How does a small protein hold on to a helical surface where leucines and isoleucines lie among charged and polar side chains? It has to cover the greasy patches without crowding them or cutting polar groups off from both water and partners. That is the problem posed by this site on FlgN, a flagellar protein from Gammaproteobacteria. All structures and binding effects here are computed, not measured, and may be mistaken.

The target sequence: MSDQHILELLLADIETAQQLLILLEQEFSALSERDLDALQVLLVKKQPALRTLEQHTAERGQLLLQSNTTADLQGLQQLAARSPLESQLLDSSAQLNSLIEQCQAANLRNGRLIRSNQTSVSSMLNIIRGTDTPSLYDKTGSAASTNKQRPFSQA

The starting design, a 68-residue minibinder: SSPLSKEEREFYKSMTYGPGILFVLEKLQERGILSEEEVEEIIKKMEKATGEELESMFKELLKEFKNN

Modelled complex:
């Protein structure tokens, strides 16, 4: 059942994204303390969490394609409209997207802590990290709402 | 077609390596191992790097840090 499998992946990823946010908060402390050993440990811990989120995003997209819809929010909405799990699917997707946005904001904050002594590197951090938040299912691409400057590569 | 967009892949890889690479660049510059010009060149490469290129850059920079 594709709808049940998608829901299970969404619920697991909510938990993983919450863990990732904790790691990003710990990274903030390690950057503030200039603790390279802690940063290296946190990098190792972040990798499996990020790999899991990436893998599950791809799996949900494949399940949506196999259900004859698009691998995006519109596709999830179409699948959910024909599922007894509709509210759970939509609520879990919104919760996960909010957590991913929080993780992106924390990562941008952490990037801003890196250079304390010169403006050129700080300027580059702001450029590298000033990007659209990738929504796992919310890529409407409306011109009115996404008219942003893009140091981040446009897909 | 791929169920994961290029933007999503780049997002996940940049979450791992962006802040870490820049931190190591700062430390190598403070130690005098990299010049200001070398740091600027690496940052320009990061602007256009894929997540895989960022991973390679971090591993190389960390080796430089440990060797010096």
């Amino acid at each position: 059942m594709s709808d049940q499998h998608i829901l299970e992946l969404l619920l697991a990823d909510i938990e993983t994204a919450q863990q990732l946010l904790i790691l990003l908060e710990q990274e903030f402390s390690a950057l503030s303390e200039r603790d390279l050993d802690a940063l290296q440990v946190l990098l190792v811990k972040k990798q499996p969490a990020l790999r899991t989120l990436e893998q599950h995003t791809a799996e949900r997209g494949q399940l949506l394609l196999q259900s004859n819809t698009t691998a995006d929010l519109q596709g999830l909405q179409q699948l959910a409209a024909r599922s007894p799990l509709e509210s759970q699917l939509l609520d879990s997707s919104a919760q996960l997207n909010s957590l991913i946005e929080q993780c992106q904001a924390a990562n941008l904050r952490n990037g801003r802590l890196i250079r304390s002594n010169q403006t050129s590197v700080s300027s580059m951090l702001n450029i590298i990290r000033g990007t659209d938040t990738p929504s796992l299912y919310d890529k409407t691409g409306s011109a009115a709402s996404t008219n942003k400057q893009r140091p981040f590569s446009q897909a | 077609s791929s169920p994961l967009s290029k933007e999503e892949r780049e997002f996940y890889k940049s979450m791992t390596y962006g802040p870490g690479i820049l931190f190591v660049l700062e430390k190598l510059q403070e130690r005098g191992i990299l010049s200001e010009e070398e740091v600027e060149e690496i940052i320009k490469k990061m602007e256009k790097a894929t997540g895989e290129e960022l991973e390679s850059m971090f591993k190389e920079l960390l080796k430089e840090f440990k060797n010096n």

Every mutation is made in the binder, and each mutant is compared with the current lead, the best design so far, which at first is the starting design.

Is T16L likely to hurt the interaction with the target?

Prediction: Yes, it likely hurts it. Binder T16, in the first helix, only grazes target L43 and L50. Leucine might seem a natural match for them, but the mutant cannot be placed on the target with confidence, so there are no reliable new contacts to explain the decline.

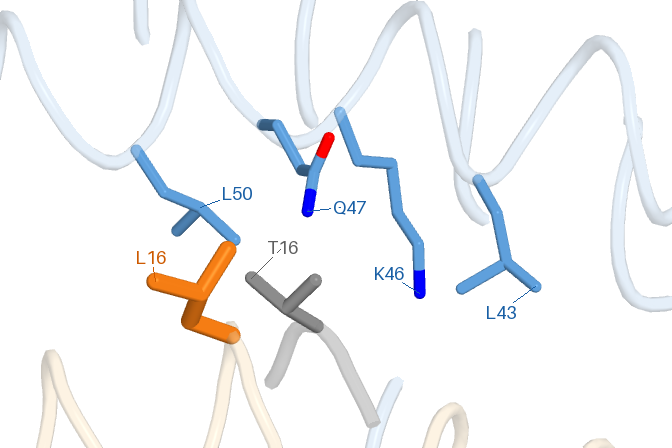
T16L beside target L43, K46, Q47 and L50, with the old side chain gray, the new one orange and target residues blue. These views use one predicted model apiece and draw its polar contacts as dashes; the text counts only contacts that most of the models share.

Is the F58Y mutant an improvement over the current lead?

Prediction: No, it is a step backward. Binder F58, in the third helix, has no lasting contact with the target, and with tyrosine the binding arrangement becomes uncertain. The added hydroxyl may disturb the binder's own packing, though the contacts do not settle this.

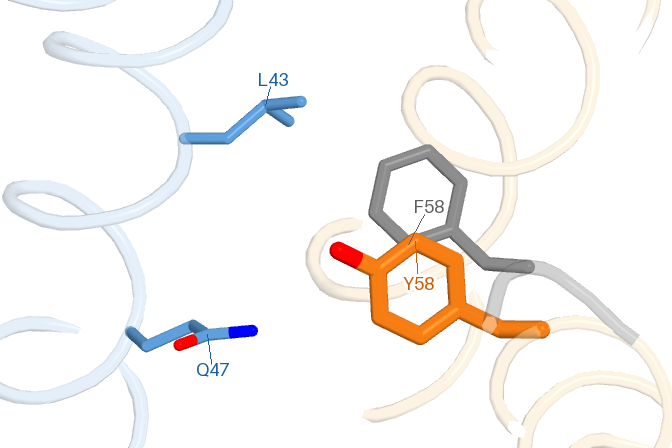
F58Y with target L43 and Q47.

True or false: relative to the current lead, L4S would favor binding.

Prediction: False; it would disfavor binding. Binder L4, in the loop before the first helix, rests against target E54, T57 and A58. With serine, no dependable complex emerges. A small polar side chain probably cannot cover the nonpolar parts of those residues as leucine does.

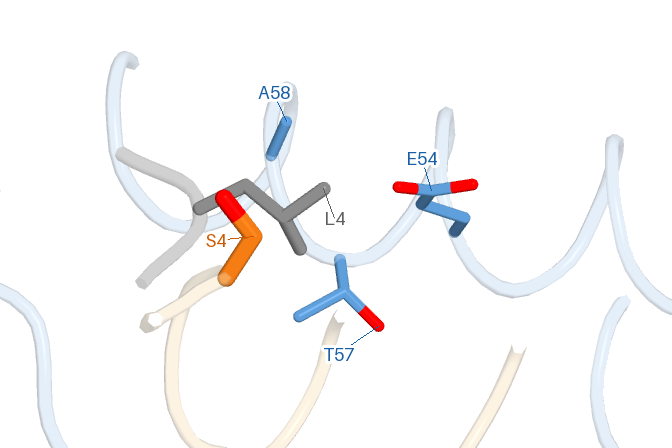
L4S with target E54, T57 and A58.

Does the T16V mutant bind more tightly than the current lead?

Prediction: No; binding is much weaker. Valine is nearly the shape of threonine, with a methyl in place of the hydroxyl, yet the mutant finds no convincing position on the target. The light touch of T16 on target L43 and L50 does not account for so large an effect.

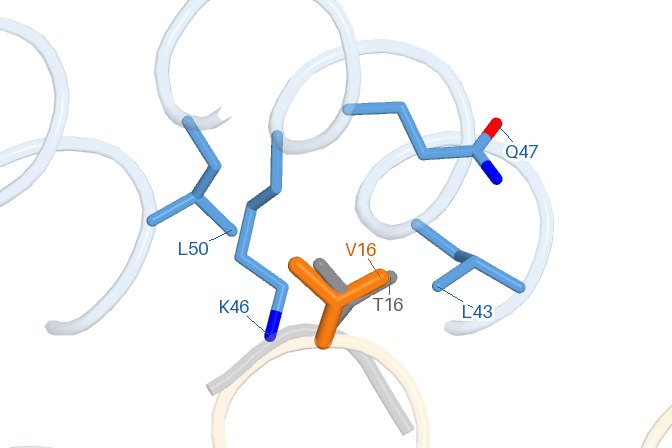
T16V, laid onto the earlier design's pose, with target L43, K46, Q47 and L50.

Is binding lost with Y12Q?

Prediction: Yes, binding declines sharply. Binder Y12, in the first helix, lies against target L53 and E54 and hydrogen-bonds to target T57. Glutamine can also form hydrogen bonds, but it lacks the broad aromatic face, and the modelled complex becomes unreliable.

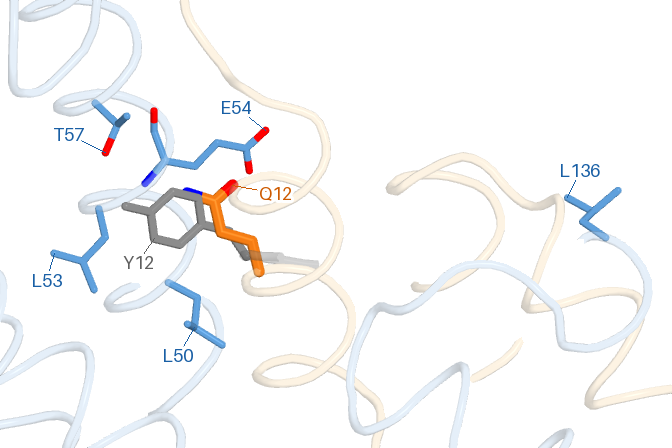
Y12Q with target L50, L53, E54, T57 and L136.

Would F23Q compromise the binder's hold on the target?

Prediction: Yes, probably severely. Binder F23, further along the first helix, nestles among target L31, L36 and L39. The glutamine mutant has no trustworthy placement, plausibly because a cluster of leucines offers an amide nothing in return for the water it gives up. The starting design remains the current lead.

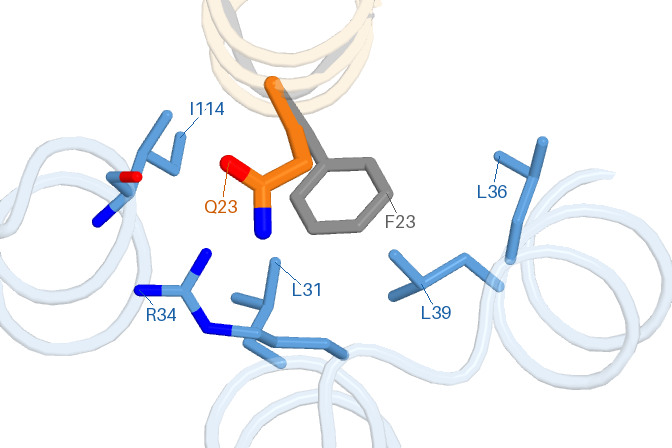
F23Q, laid onto the earlier design's pose, with target L31, R34, L36, L39 and I114.

Is S14W likely to harm the interaction with the target?

Prediction: No, it should help a great deal. Binder S14, in the first helix, merely brushes target N107 and R129, whereas tryptophan packs against target M124 and I127. The binder also shifts, and its E8 now meets target P134 and hydrogen-bonds to target S135. The large ring probably pays off by covering a hydrophobic patch that serine cannot reach. This mutant becomes the current lead.

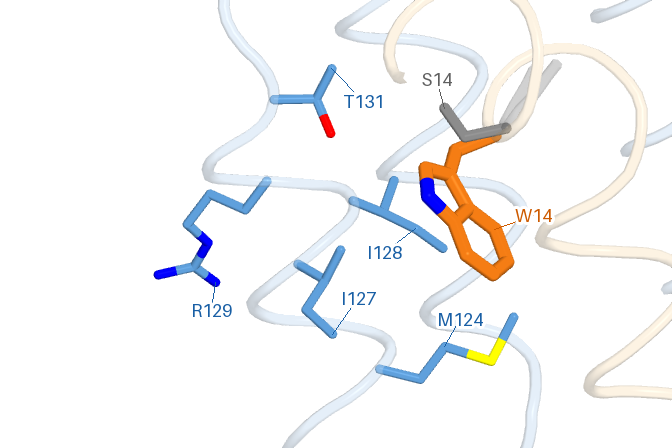
S14W with target M124, I127, I128, R129 and T131.

Does V39Y improve on the current lead?

Prediction: No, it is a long step backward. Binder V39, in the second helix, makes glancing contact with target Q118 and S120, and tyrosine only skims Q118. The binder moves, and its E8 loses target P134 and S135. The bulky ring seems to disturb the fit without gaining any useful packing.

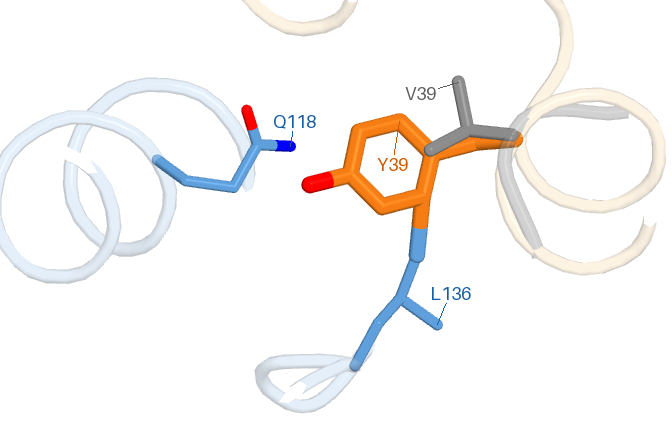
V39Y, with the old binder laid onto the new pose, near target Q118 and L136.

True or false: T16S would favor binding over the current lead.

Prediction: False; it would work against binding. In the current lead, binder T16 packs against target Q47 and L50 and has a backbone hydrogen bond with target K46. Serine keeps the bond but loses the packing, presumably for want of the methyl group. Binder Y17 gains contact with target Q47, but the hydrogen bonds from binder E55 to Q47 and from binder E8 to target S135 disappear.

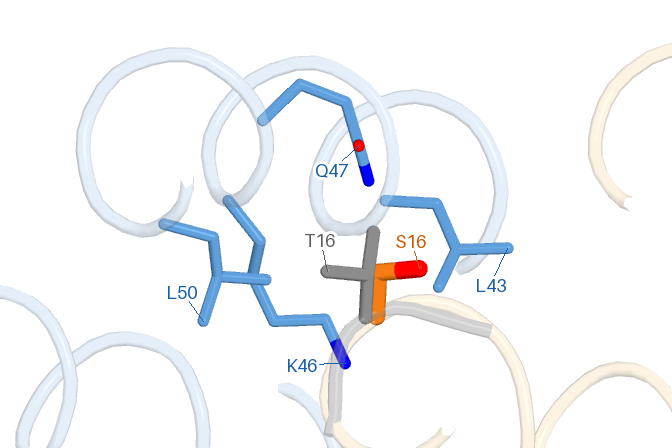
T16S with target L43, K46, Q47 and L50.

Does the G20P mutant bind the target more tightly than the current lead?

Prediction: Yes, it binds more tightly. Binder G20, in the first helix, hardly reaches target E27. Proline packs against target L39, and binder L62 gains contact with target L36. Proline often disrupts helices, but here its ring supplies nonpolar surface beside a leucine and may steady the local backbone. G20P joins S14W in the current lead.

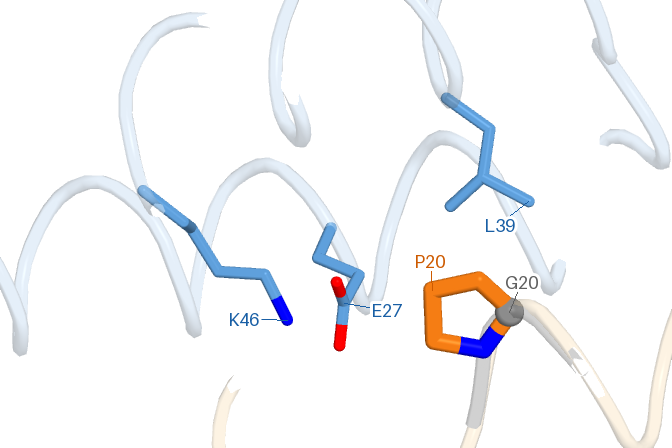
G20P with target E27, L39 and K46.

Does Y12F cost any binding?

Prediction: No, binding is about preserved. Phenylalanine keeps the tyrosine's packing against target L53, E54 and P134 while giving up the hydrogen bond to target T57, and binder P20 slips away from target L39. Set beside Y12Q, this suggests that the ring matters more than the hydroxyl. The current lead keeps Y12.

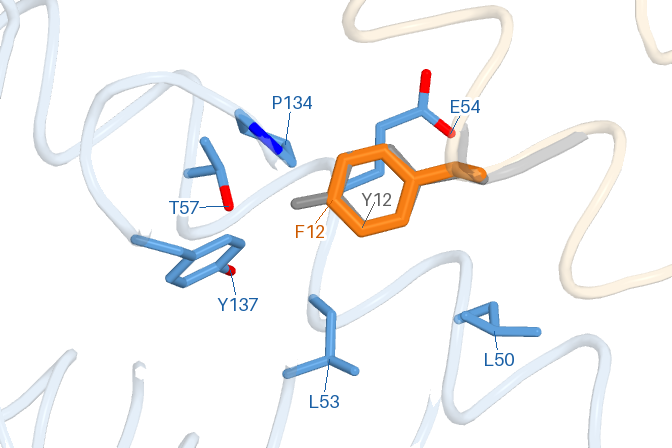
Y12F with target L50, L53, E54, T57, P134 and Y137.

Would T16L, now made alongside W14 and P20, compromise the binder's hold?

Prediction: Unlikely; the hold probably stays the same. Leucine retains the threonine's contacts with target K46, Q47 and L50 and reaches target L43, as does binder P20. Binder Y17 and E55, however, lose their hydrogen bonds to target Q47, so gains and losses may cancel. The same mutation is unfavorable in the starting design, which shows how much the surrounding sequence can matter. T16 stays.

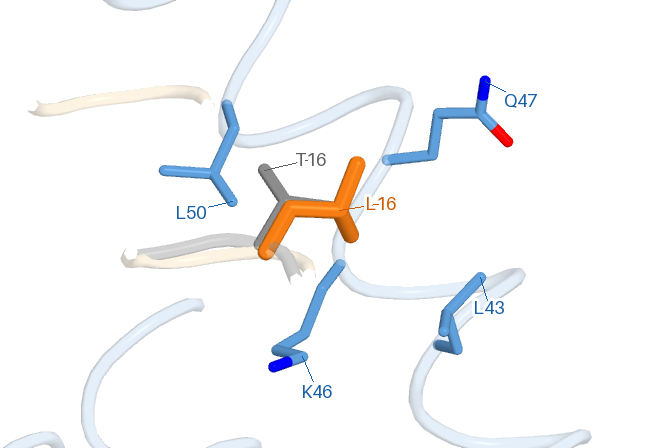
T16L in the binder carrying W14 and P20, with target L43, K46, Q47 and L50.

Is F11M likely to hurt the interaction?

Prediction: No, it should actually help. Binder F11, in the first helix, contacts target I100, Q104, T133 and P134. Methionine keeps I100 and Q104 and trades the others for target F152. Binder P3 gains target Q62 and L65, and binder Y12 gains target L50, while binder E8 lets go of target P134 and S135. A flexible hydrophobic chain may let this end of the binder settle more closely against the target's helices. F11M is carried into the current lead.

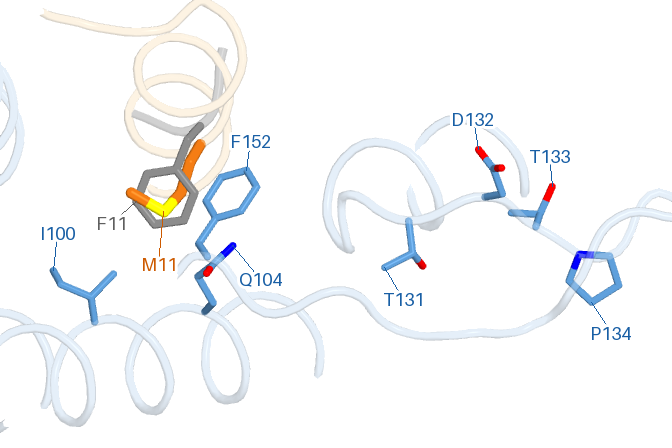
F11M with target I100, Q104, T131, D132, T133, P134 and F152.

Is the L4N mutant a better binder than the current lead?

Prediction: No, it is a step back. Leucine's packing on target E54, T57 and A58 gives way to an asparagine with no stable contact. Binder R9 picks up target E54 and binder P20 reaches target L43, but binder P3 loses target Q62, Y12 its hydrogen bond to target T57, and W14 its contact with target I128. As with serine, a polar replacement seems to loosen a hydrophobic anchor.

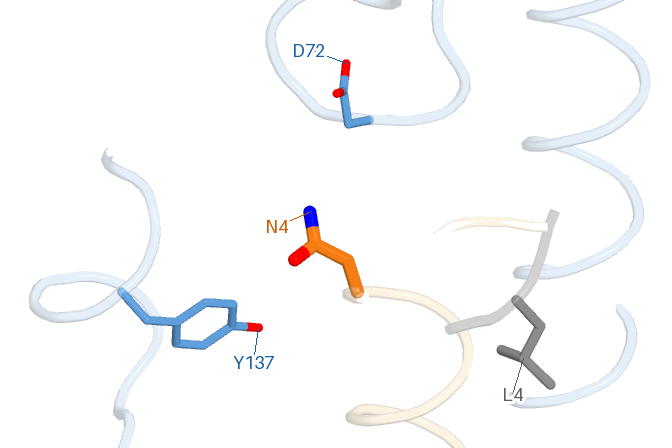
L4N, with the old binder laid onto the new pose, near target D72 and Y137.

True or false: relative to the current lead, G51A would favor binding.

Prediction: False; binding would be essentially unaffected. Position 51, in the binder's third helix, stays clear of the target as either glycine or alanine. Binder F58 gains a contact with target Q40, to no evident benefit, and the mutation is not kept.

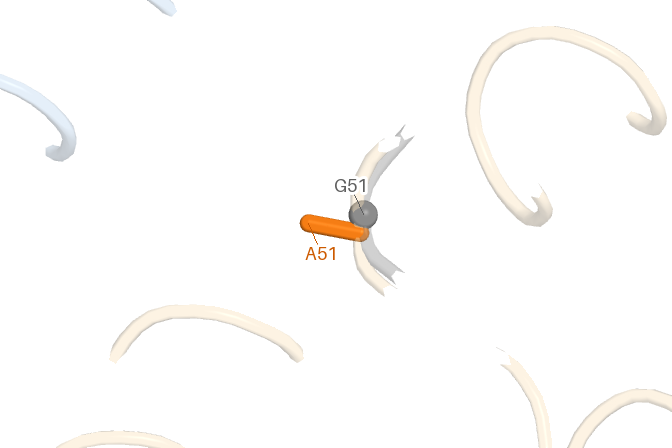
G51A, with no target residue close enough to be drawn.

Does the G18T mutant bind more tightly than the current lead?

Prediction: No; binding is far weaker. Binder G18, in the first helix, just touches target I128, and with threonine the complex can no longer be modelled with confidence. There may be no room for a branched side chain, or the backbone may need glycine's freedom; the contacts cannot tell these apart.

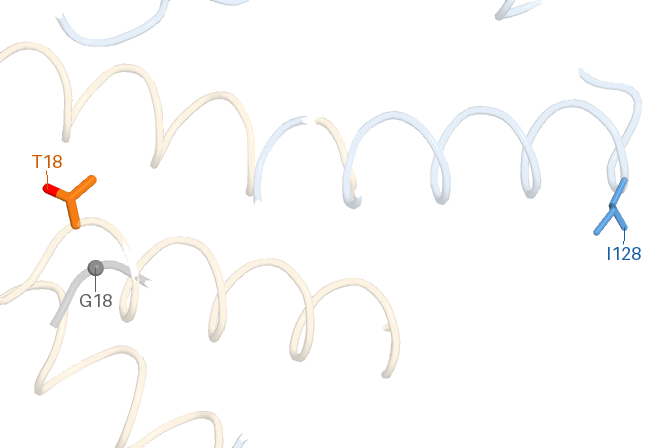
G18T with target I128.

The best design overall carries F11M, S14W and G20P. It is predicted to bind far better than the starting design, with a confidently modelled interface.

Its sequence: SSPLSKEEREMYKWMTYGPPILFVLEKLQERGILSEEEVEEIIKKMEKATGEELESMFKELLKEFKNN

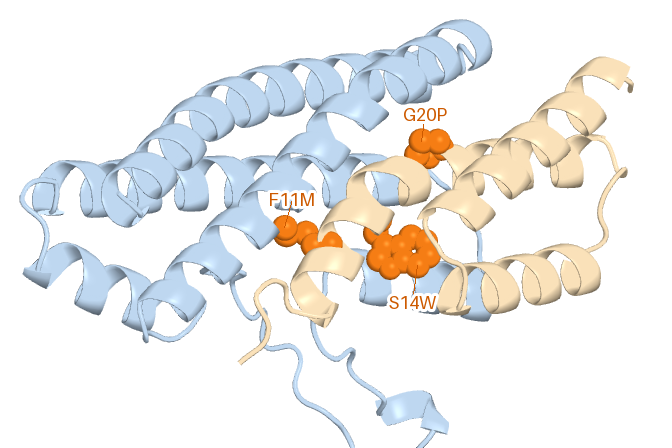
The whole final complex, with the target pale blue, the binder pale orange and the side chains that differ from the start as orange spheres.

What, then, does this target want from a binder? The predictions favor a run of hydrophobic side chains along the first helix and the loop before it. They favor leucine at binder position 4 against target E54, T57 and A58, methionine at 11 against target I100, Q104 and F152, and an aromatic ring at 12, with or without a hydroxyl, against target L50, L53 and E54. Tryptophan at 14, covering target M124, I127 and I128, brings the largest predicted gain. Proline at 20 suits target L39, and phenylalanine at 23 fits among target L31, L36 and L39. Binder M15 on target L50 and C103, and the salt bridges from binder E26 and E30 to target R34, also belong to the modelled interface, although no mutant tests them.

The predictions argue against small or amide-bearing polar replacements at binder positions 4, 12 and 23, and against threonine at 18 or tyrosine at 39 and 58. At 16, nothing tried surpasses threonine, and leucine matches it only in the later design. Added bulk is favored where it reaches a hydrophobic patch on the target without giving up other contacts of equal worth, and a position that scarcely touches the target is not necessarily free to change.